# Mutating a nanobody against a DOT1 domain

The target is a DOT1 domain-containing protein from Saprolegniaceae, possibly one domain of a longer chain.

Target sequence: MDFHPARLYRNSAPEATVAERLRAAFLEGDYEHLQTLLDEATATTTLCCVNPTSALLALVVDALRDLPRPGTVLSIGSGSGLLEFLLDARLGDDGLDVHGVDIAPINAFAPFFDVVQEDLRPSLQGVTVLLAVYLRRPSLLLTYLNWFPHVHKLVLIGPKNEDPIADATTAAGVGAWGALEVRVMNHTALAPWDMLQVWARHTT

The site spans helices, strands and loops, and mixes acidic and hydrophobic residues. The binder is a 116-residue nanobody, numbered sequentially along its chain and not by an antibody scheme.

Starting design: EVQLVESGGGLVQAGGSLRLSCAASGSLSKFRKVGWYRQAPGKQRVVVASISSRGDTLYSNSVKGRFTISRDNAKNTVYLQMNSLKPEDTAVYYCWLLSRSQKIYWGQGTQVTVSS

Folding the sequences together gives this model.
């Protein structure tokens, strides 16, 4: 739903929702204001399955510290693009470009977002990181790892009890590709039910 | 503060070529990424191409090999060279710029029509 200043400007306009304020900050092009609103919010917005606070984004950035530059972070199932937009703000001048894909045309926040077909490889070069947040189809991990053979790290964020690696075929394939490097649970930057995992490609 | 003016659209026969330009009112060196979207009648805006300040390019699969994005920082202009045009390329083309402060600037759009 688009924010329109005239709706907020009317003589008795209702108080704007968090989502309406976020879209307004985005349309003004003020990512610092957008980040401040997210850091101050007490609840997950309907725009993103996780709350992309500075603290959460710092966890993701920290997981990528040792990777060679330049490279591309490809987010699978990016949805609205809010997380990817904010992550790009933190990584872009550090030599890691952020790009997102989704099969649904629901992107609201990122011009570097592609609507793709499930069986057609995205036309990207230099993908070194896969990011999957609340991924609902575990098989996509194996498909994308096969399509992008230079990926060094896989970053997964989502509910502890809906872990895509719990699928046996996906677990076997990801385990053949790499090893669990980091698991973060019960961290203040995560909802109590979420975990963050970092898998690193086998060196040999 | 930064204004974008697209030009170079028009009517062309299938198999033809067009070059779109997007002139920025400010210094193009301030922008980390620049690119193009297009919107066909009754459809959503979709990615066409982007280029980073490092020169890394991204193309949608539908245009890869036919379109070339480039930037000229001295002229503060982004270009989209469109070759081997198809009727499916008919759309309004919008340029966009992403500043190093993560602000997005959008152009007003230029119409491209490819006749069969």
């Amino acid at each position: 739903m688009d924010f329109h200043p005239a709706r907020l400007y009317r003589n008795s306009a209702p108080e704007a929702t968090v989502a309406e304020r976020l879209r307004a900050a985005f349309l003004e092009g003020d990512y610092e204001h957008l980040q401040t609103l997210l850091d101050e919010a007490t609840a997950t917005t309907t725009l993103c399955c996780v709350n992309p606070t500075s603290a959460l984004l710092a966890l993701v950035v920290d997981a990528l510290r040792d990777l060679p530059r330049p490279g591309t972070v490809l987010s699978i199932g990016s949805g609205s693009g809010l997380l990817e937009f904010l992550l790009d703000a933190r990584l872009g001048d550090d030599g890691l470009d952020v790009h997102g894909v989704d099969i649904a045309p629901i992107n609201a926040f990122a011009p570097f977002f592609d609507v793709v077909q499930e069986d057609l490889r995205p036309s990207l070069q230099g993908v070194t990181v896969l990011l999957a947040v609340y991924l609902r189809r575990p098989s996509l991990l194996l498909t994308y790892l096969n399509w992008f053979p230079h990926v060094h790290k896989l970053v997964l964020i989502g509910p502890k009890n809906e872990d895509p690696i719990a699928d046996a075929t996906t677990a076997a394939g990801v385990g053949a590709w790499g090893a669990l490097e980091v698991r973060v649970m019960n961290h203040t930057a995560l909802a109590p039910w979420d975990m963050l995992q970092v898998w690193a490609r086998h060196t040999t | 503060e930064v204004q974008l003016v697209e030009s170079g659209g028009g009517l062309v026969q299938a198999g033809g070529s067009l070059r779109l330009s997007c002139a920025a009112s400010g210094s193009l060196s301030k922008f980390r990424k620049v690119g193009w979207y297009r919107q066909a009648p009754g459809k959503q805006r979709v990615v066409v191409a982007s280029i980073s300040s490092r020169g890394d390019t991204l193309y949608s699969n539908s245009v890869k090999g036919r379109f070339t994005i480039s930037r000229d920082n001295a002229k503060n202009t982004v270009y989209l060279q469109m070759n081997s045009l198809k009727p499916e390329d008919t759309a309004v083309y919008y340029c966009w710029l992403l500043s190093r402060s993560q602000k997005i600037y959008w152009g007003q759009g230029t119409q491209v029509t490819v006749s069969s």

All structures and binding effects here are computed, not measured. Each round mutates the working design, the best so far, and is compared with it.

## 1. Leu98Pro + Arg100Lys

True or false: Leu98Pro + Arg100Lys, in CDR3, would cost the binder some binding.

Result: True, predicted binding falls. Leu98 packs against the target's Phe112, whereas proline makes no lasting contact. Lys100 preserves the salt bridge to the target's Asp93, so proline is the likelier cause. The starting design stays.

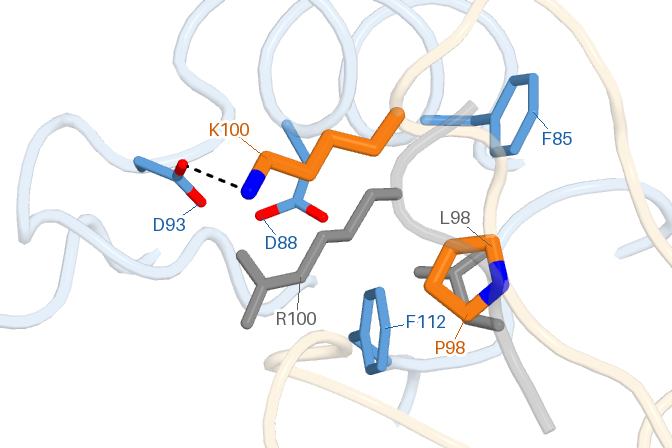
Leu98Pro + Arg100Lys near the target's Asp93 and Phe112, with old side chains gray, new ones orange and target residues blue. In every panel, a dashed line is a polar contact in that particular model; a bond that most other predictions lack is treated as absent in the text.

## 2. Trp96Tyr + Ile104Val

Can Trp96Tyr + Ile104Val, in CDR3, be regarded as beneficial?

Result: No, it is predicted to be detrimental and is dropped. Tyrosine, like tryptophan, meets the target's Pro111. Ile104 touches the target's Phe26, Phe85 and Pro111, but the shorter valine reaches only Phe85, probably leaving this hydrophobic patch underfilled.

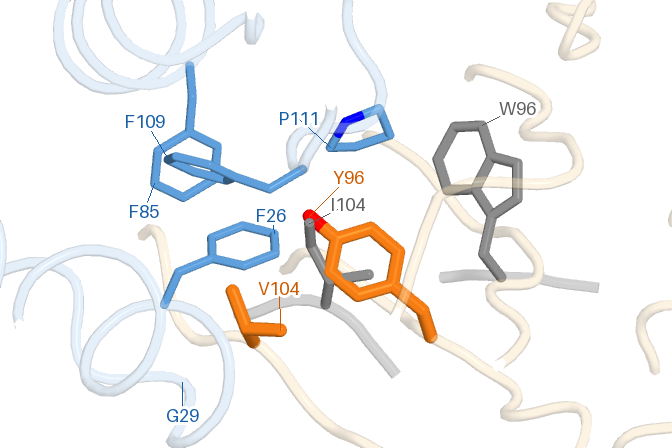
Trp96Tyr + Ile104Val near the target's Phe26, Phe85 and Pro111.

## 3. Leu98Met + Gln102Tyr + Lys103His

Would you expect Leu98Met + Gln102Tyr + Lys103His, in CDR3, to destabilise the complex?

Result: Yes, severely, in the prediction, so it is discarded. No reliable binding arrangement emerges. Gln102 ordinarily hydrogen-bonds to the target's Asp88 and Phe85 backbone, which tyrosine may be unable to imitate, but all three mutations are suspects.

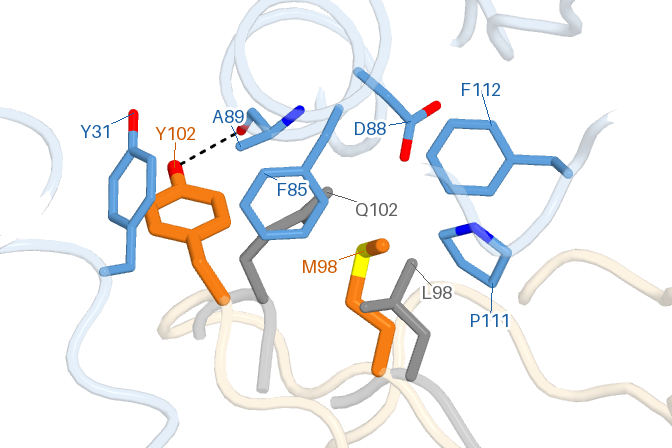
Gln102Tyr and Leu98Met near the target's Phe85, Asp88 and Phe112.

## 4. Lys33Val + Arg100Leu

Should I prioritize Lys33Val + Arg100Leu, in CDR1 and CDR3?

Result: No, predicted binding falls sharply and the pair is rejected. The binder's placement becomes uncertain. Lys33 and Arg100 form salt bridges with the target's Asp88 and Asp93 respectively, and hydrophobic replacements can supply neither.

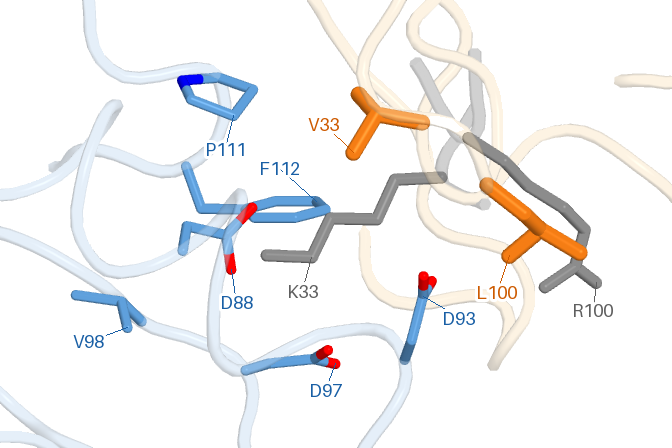
Lys33Val + Arg100Leu near the target's Asp88 and Asp93.

## 5. Arg32Ala + Arg100Tyr

True or false: Arg32Ala + Arg100Tyr, in CDR1 and CDR3, would weaken binding.

Result: True, the predicted loss is large, and the starting design stays. No dependable complex is modelled. Arg32 holds the target's Asp88 through a salt bridge and a backbone hydrogen bond. As in round 4, both Asp88 and Asp93 lose a positive partner, a plausible cause.

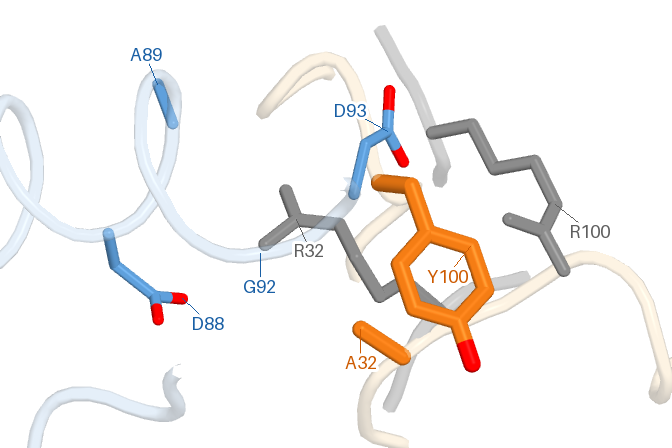
Arg32Ala + Arg100Tyr near the target's Asp88 and Asp93.

## 6. Arg54His + Asp56Leu

Can Arg54His + Asp56Leu, in CDR2, be regarded as helpful?

Result: Yes, it improves predicted binding and enters the working design. His54 gives up arginine's salt bridge to the target's Asp97, but removing Asp56 probably relieves repulsion from that same residue. Leu56 packs against the target's Pro70, Gly71 and Gln125, and the binder's Thr57 gains hydrogen bonds to Gln125.

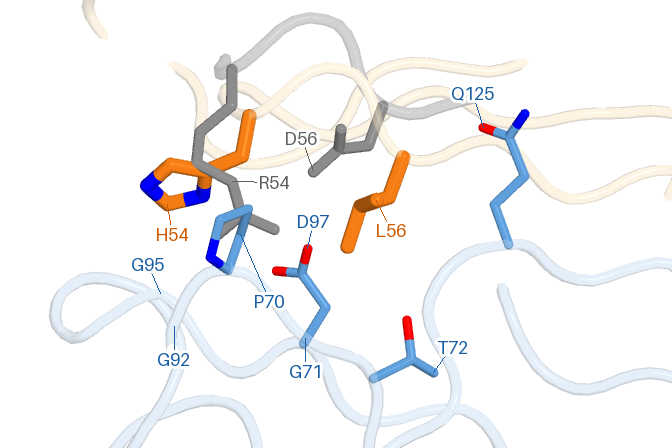
Arg54His + Asp56Leu near the target's Pro70, Asp97 and Gln125.

## 7. Leu58Ser + Arg100Thr

Would you expect Leu58Ser + Arg100Thr, in CDR2 and CDR3, to destabilise the complex?

Result: No, the complex is predicted to be stabilised, and both mutations are kept. Ser58 gives up packing against the target's His99 and Leu124, and Thr100 loses the Asp93 salt bridge. Elsewhere, the binder's Arg32 gains a hydrogen bond to the target's Gly92 backbone, and Ile104 regains the target's Phe85. The mutated residues' own contacts do not explain the gain.

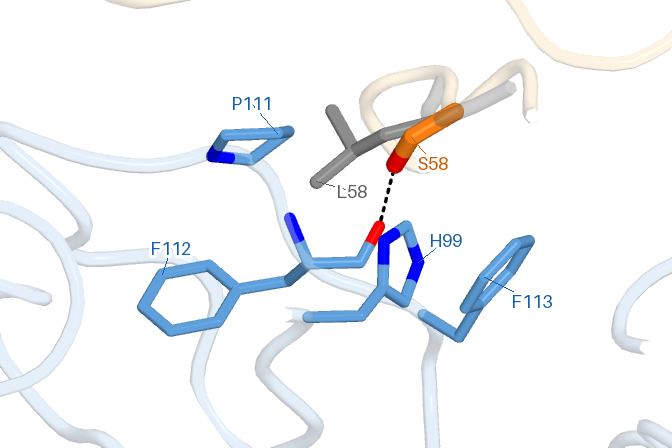
Leu58Ser near the target's His99, Pro111 and Phe113, with the old binder laid onto the new pose.

## 8. Leu28Gly + Lys33Arg + His54Gly

Should I prioritize Leu28Gly + Lys33Arg + His54Gly, in CDR1 and CDR2?

Result: Yes, predicted binding rises, and all three join the working design. Arg33 retains lysine's bonds to the target's Asp88 and Val98 backbone, while its broad, flat tip may account for added packing against Pro111 and Phe112. The binder's Lys30 gains a salt bridge to the target's Asp93. Positions 28 and 54 make little or no contact before or after, and the credit cannot be divided.

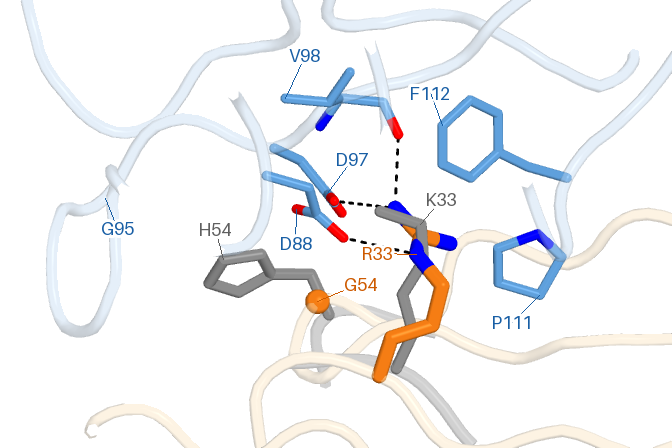
Lys33Arg and His54Gly near the target's Asp88, Asp97 and Phe112.

## 9. Leu98Tyr + Ile104Phe

True or false: Leu98Tyr + Ile104Phe, in CDR3, would cost some binding.

Result: True, predicted binding drops steeply, and neither is kept. Leu98 now rests against the target's Phe85, Asp88 and Ala89. Tyrosine loses the Asp88 contact, and the binder's Arg33 loses its bridge to that residue. Phe104 touches more of the target than isoleucine, evidently without compensating.

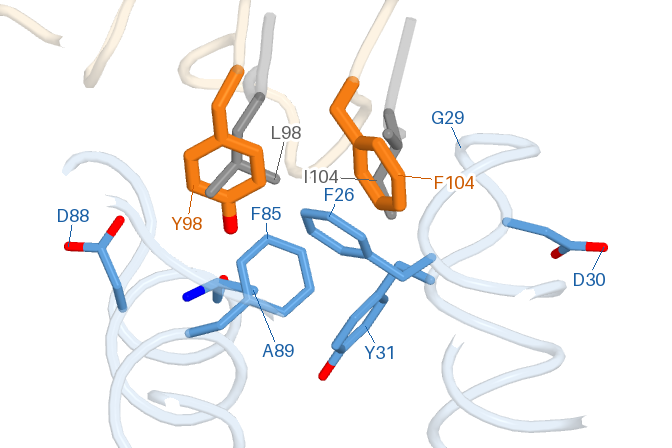
Leu98Tyr + Ile104Phe near the target's Phe26, Phe85 and Asp88.

## 10. Leu56Tyr + Thr57Gln + Ile104Thr

Can Leu56Tyr + Thr57Gln + Ile104Thr, in CDR2 and CDR3, be regarded as beneficial?

Result: No, it is modelled as detrimental and is set aside. Leu56 now packs against the target's Asp97, His99 and Leu124, of which tyrosine keeps only His99. Position 57 remains peripheral. Thr104 hydrogen-bonds to the target's Gly29 backbone but loses Tyr31. Reduced packing may explain the decline.

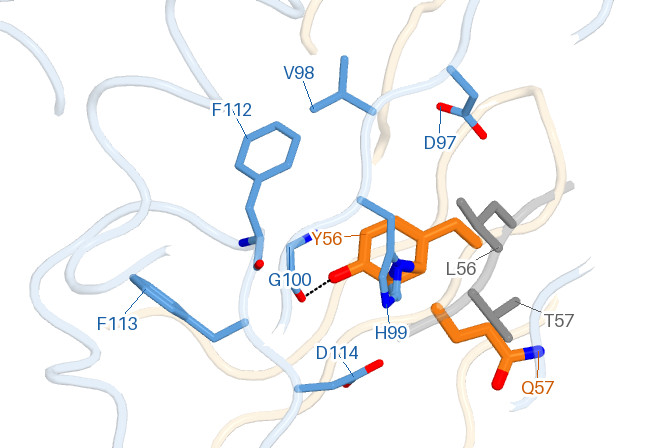
Leu56Tyr and Thr57Gln near the target's Asp97, His99 and Asp114.

## 11. Tyr59Phe + Leu98Val

Would you expect Tyr59Phe + Leu98Val, in CDR2 and CDR3, to destabilise the complex?

Result: Yes, strongly, according to the prediction, so the working design stands. Position 59 only grazes the target either way. The shorter Val98 keeps the target's Phe85 but loses Asp88 and Ala89, and the binder's Arg33 again loses its salt bridge. Valine seems the likelier cause.

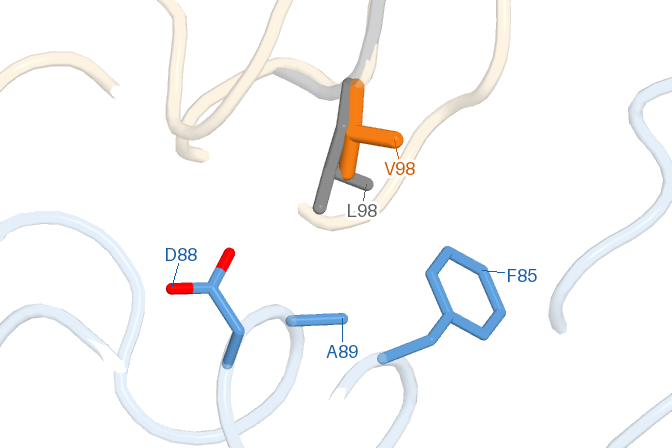
Leu98Val near the target's Phe85, Asp88 and Ala89.

## 12. Lys30Arg + Leu98Phe

Should I prioritize Lys30Arg + Leu98Phe, in CDR1 and CDR3?

Result: No, expected binding is far weaker and the pair is dropped. Arg30 preserves the bridge to the target's Asp93, but Phe98 loses contact with Asp88, and the binder's Arg33 loses its bridge there. Larger and smaller replacements alike coincide with this break, suggesting that leucine's shape supports the charged pair.

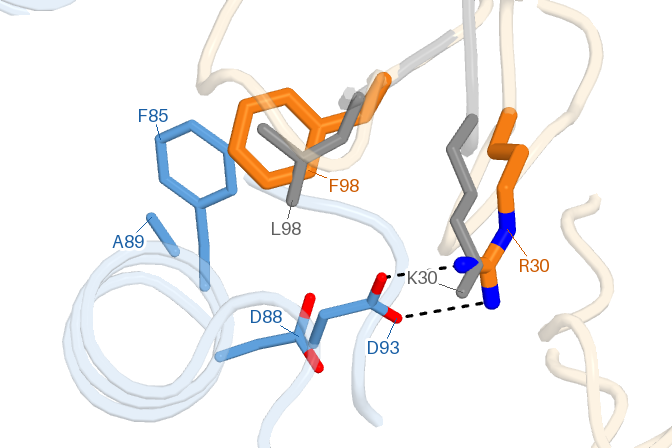
Lys30Arg + Leu98Phe near the target's Phe85, Asp88 and Asp93.

## 13. Gly54Ser + Leu56Phe

True or false: Gly54Ser + Leu56Phe, in CDR2, would weaken binding.

Result: True, predicted binding declines and neither is adopted. Ser54 adds a hydrogen bond to the target's Asp97, while Phe56 trades packing there for the target's Thr72 and Gln125. The binder's Tyr37 loses contact with the target's Pro111, but the contacts offer no clear explanation.

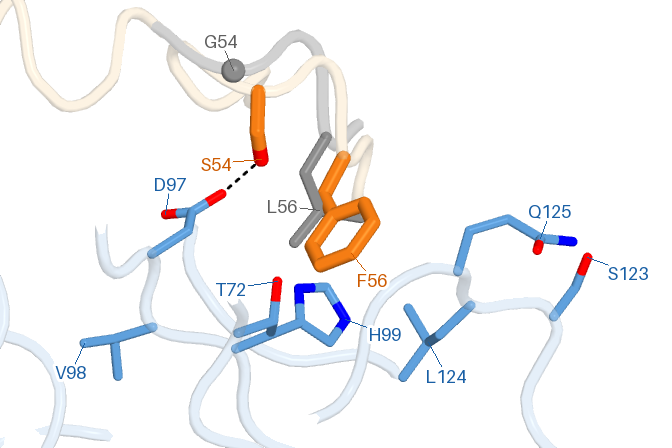
Gly54Ser + Leu56Phe near the target's Thr72, Asp97 and Gln125.

## 14. Ser58Phe + Ile104Gln

Can Ser58Phe + Ile104Gln, in CDR2 and CDR3, be regarded as favorable?

Result: No, it is predicted to be harmful and is discarded. Ser58 now hydrogen-bonds to the target's backbone at Pro111 and Phe113, whereas phenylalanine only packs there. Gln104 swaps the target's Tyr31 for Phe26, placing a polar group among aromatic rings. Either change could be responsible.

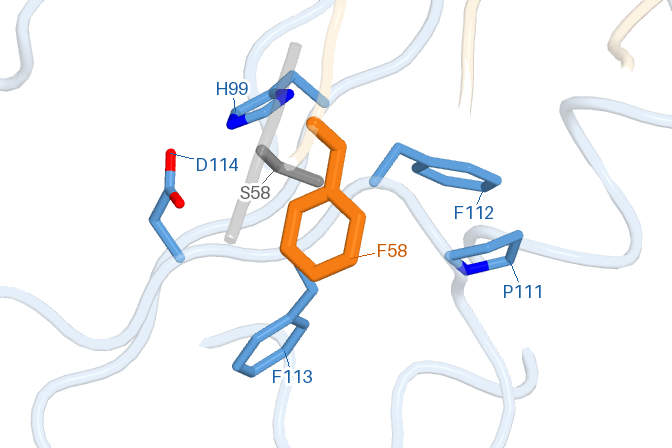
Ser58Phe near the target's Pro111, Phe112 and Phe113.

## 15. Leu56Ser + Thr100His

Would you expect Leu56Ser + Thr100His, in CDR2 and CDR3, to destabilise the complex?

Result: Yes, the computed complex is much less stable, so both are rejected. Serine appears too small to replace leucine's packing against the target's Asp97, His99 and Leu124. His100 loses threonine's contact with the target's Gly92, and the binder's Lys30 loses its bridge to Asp93.

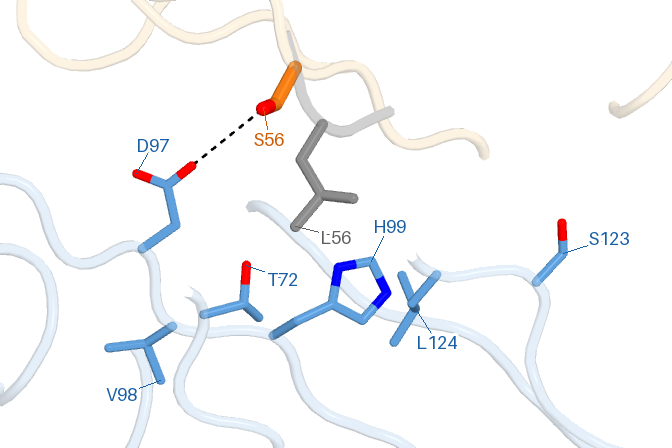
Leu56Ser near the target's Asp97, His99 and Leu124.

## 16. Arg33Pro + Leu98Ile + Ile104Ser

Should I prioritize Arg33Pro + Leu98Ile + Ile104Ser, in CDR1 and CDR3?

Result: No, predicted binding falls sharply and the working design stays. No trustworthy arrangement is found. Proline cannot bridge to the target's Asp88, while the other mutations reshape or shrink side chains lying against its Phe85. Their effects cannot be separated.

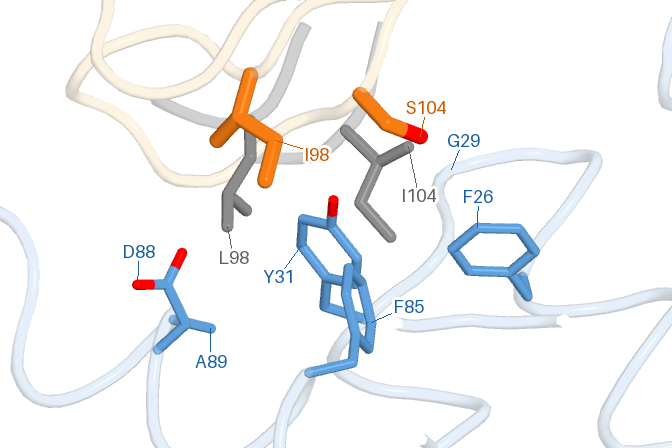
Leu98Ile and Ile104Ser near the target's Tyr31, Phe85 and Asp88.

## What this target wants

The best design, from round 8, carries Leu28Gly + Lys33Arg + Arg54Gly + Asp56Leu + Leu58Ser + Arg100Thr. Its interface is confidently modelled, and its predicted binding far exceeds the starting design's.

Final design: EVQLVESGGGLVQAGGSLRLSCAASGSGSKFRRVGWYRQAPGKQRVVVASISSGGLTSYSNSVKGRFTISRDNAKNTVYLQMNSLKPEDTAVYYCWLLSTSQKIYWGQGTQVTVSS

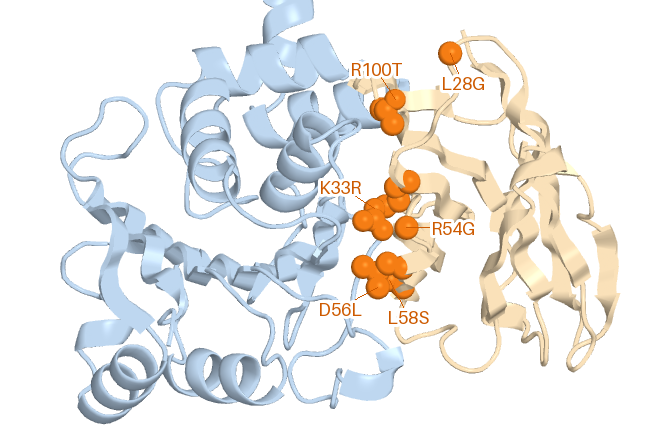
The final complex, with target pale blue, binder pale orange and side chains differing from the start as orange spheres.

The predictions favor positive binder residues at 30, 32 and 33, facing the target's Asp93 and Asp88. They favor hydrophobic Trp96, Leu98 and Ile104 around the target's Phe85, with framework Tyr37 and Trp106 against its Phe26. Leu56 suits the surface by the target's His99, Ser58 bonds to the backbone of the neighboring loop, and compact Thr100 lies against the target's Gly92 and Asp93.

The predictions argue against negative charge beside the target's Asp97, removing its Asp88's positive partners, aromatic residues at binder positions 56 and 58, and replacing Leu98 or Ile104. Because every round combines mutations, these preferences remain inferences.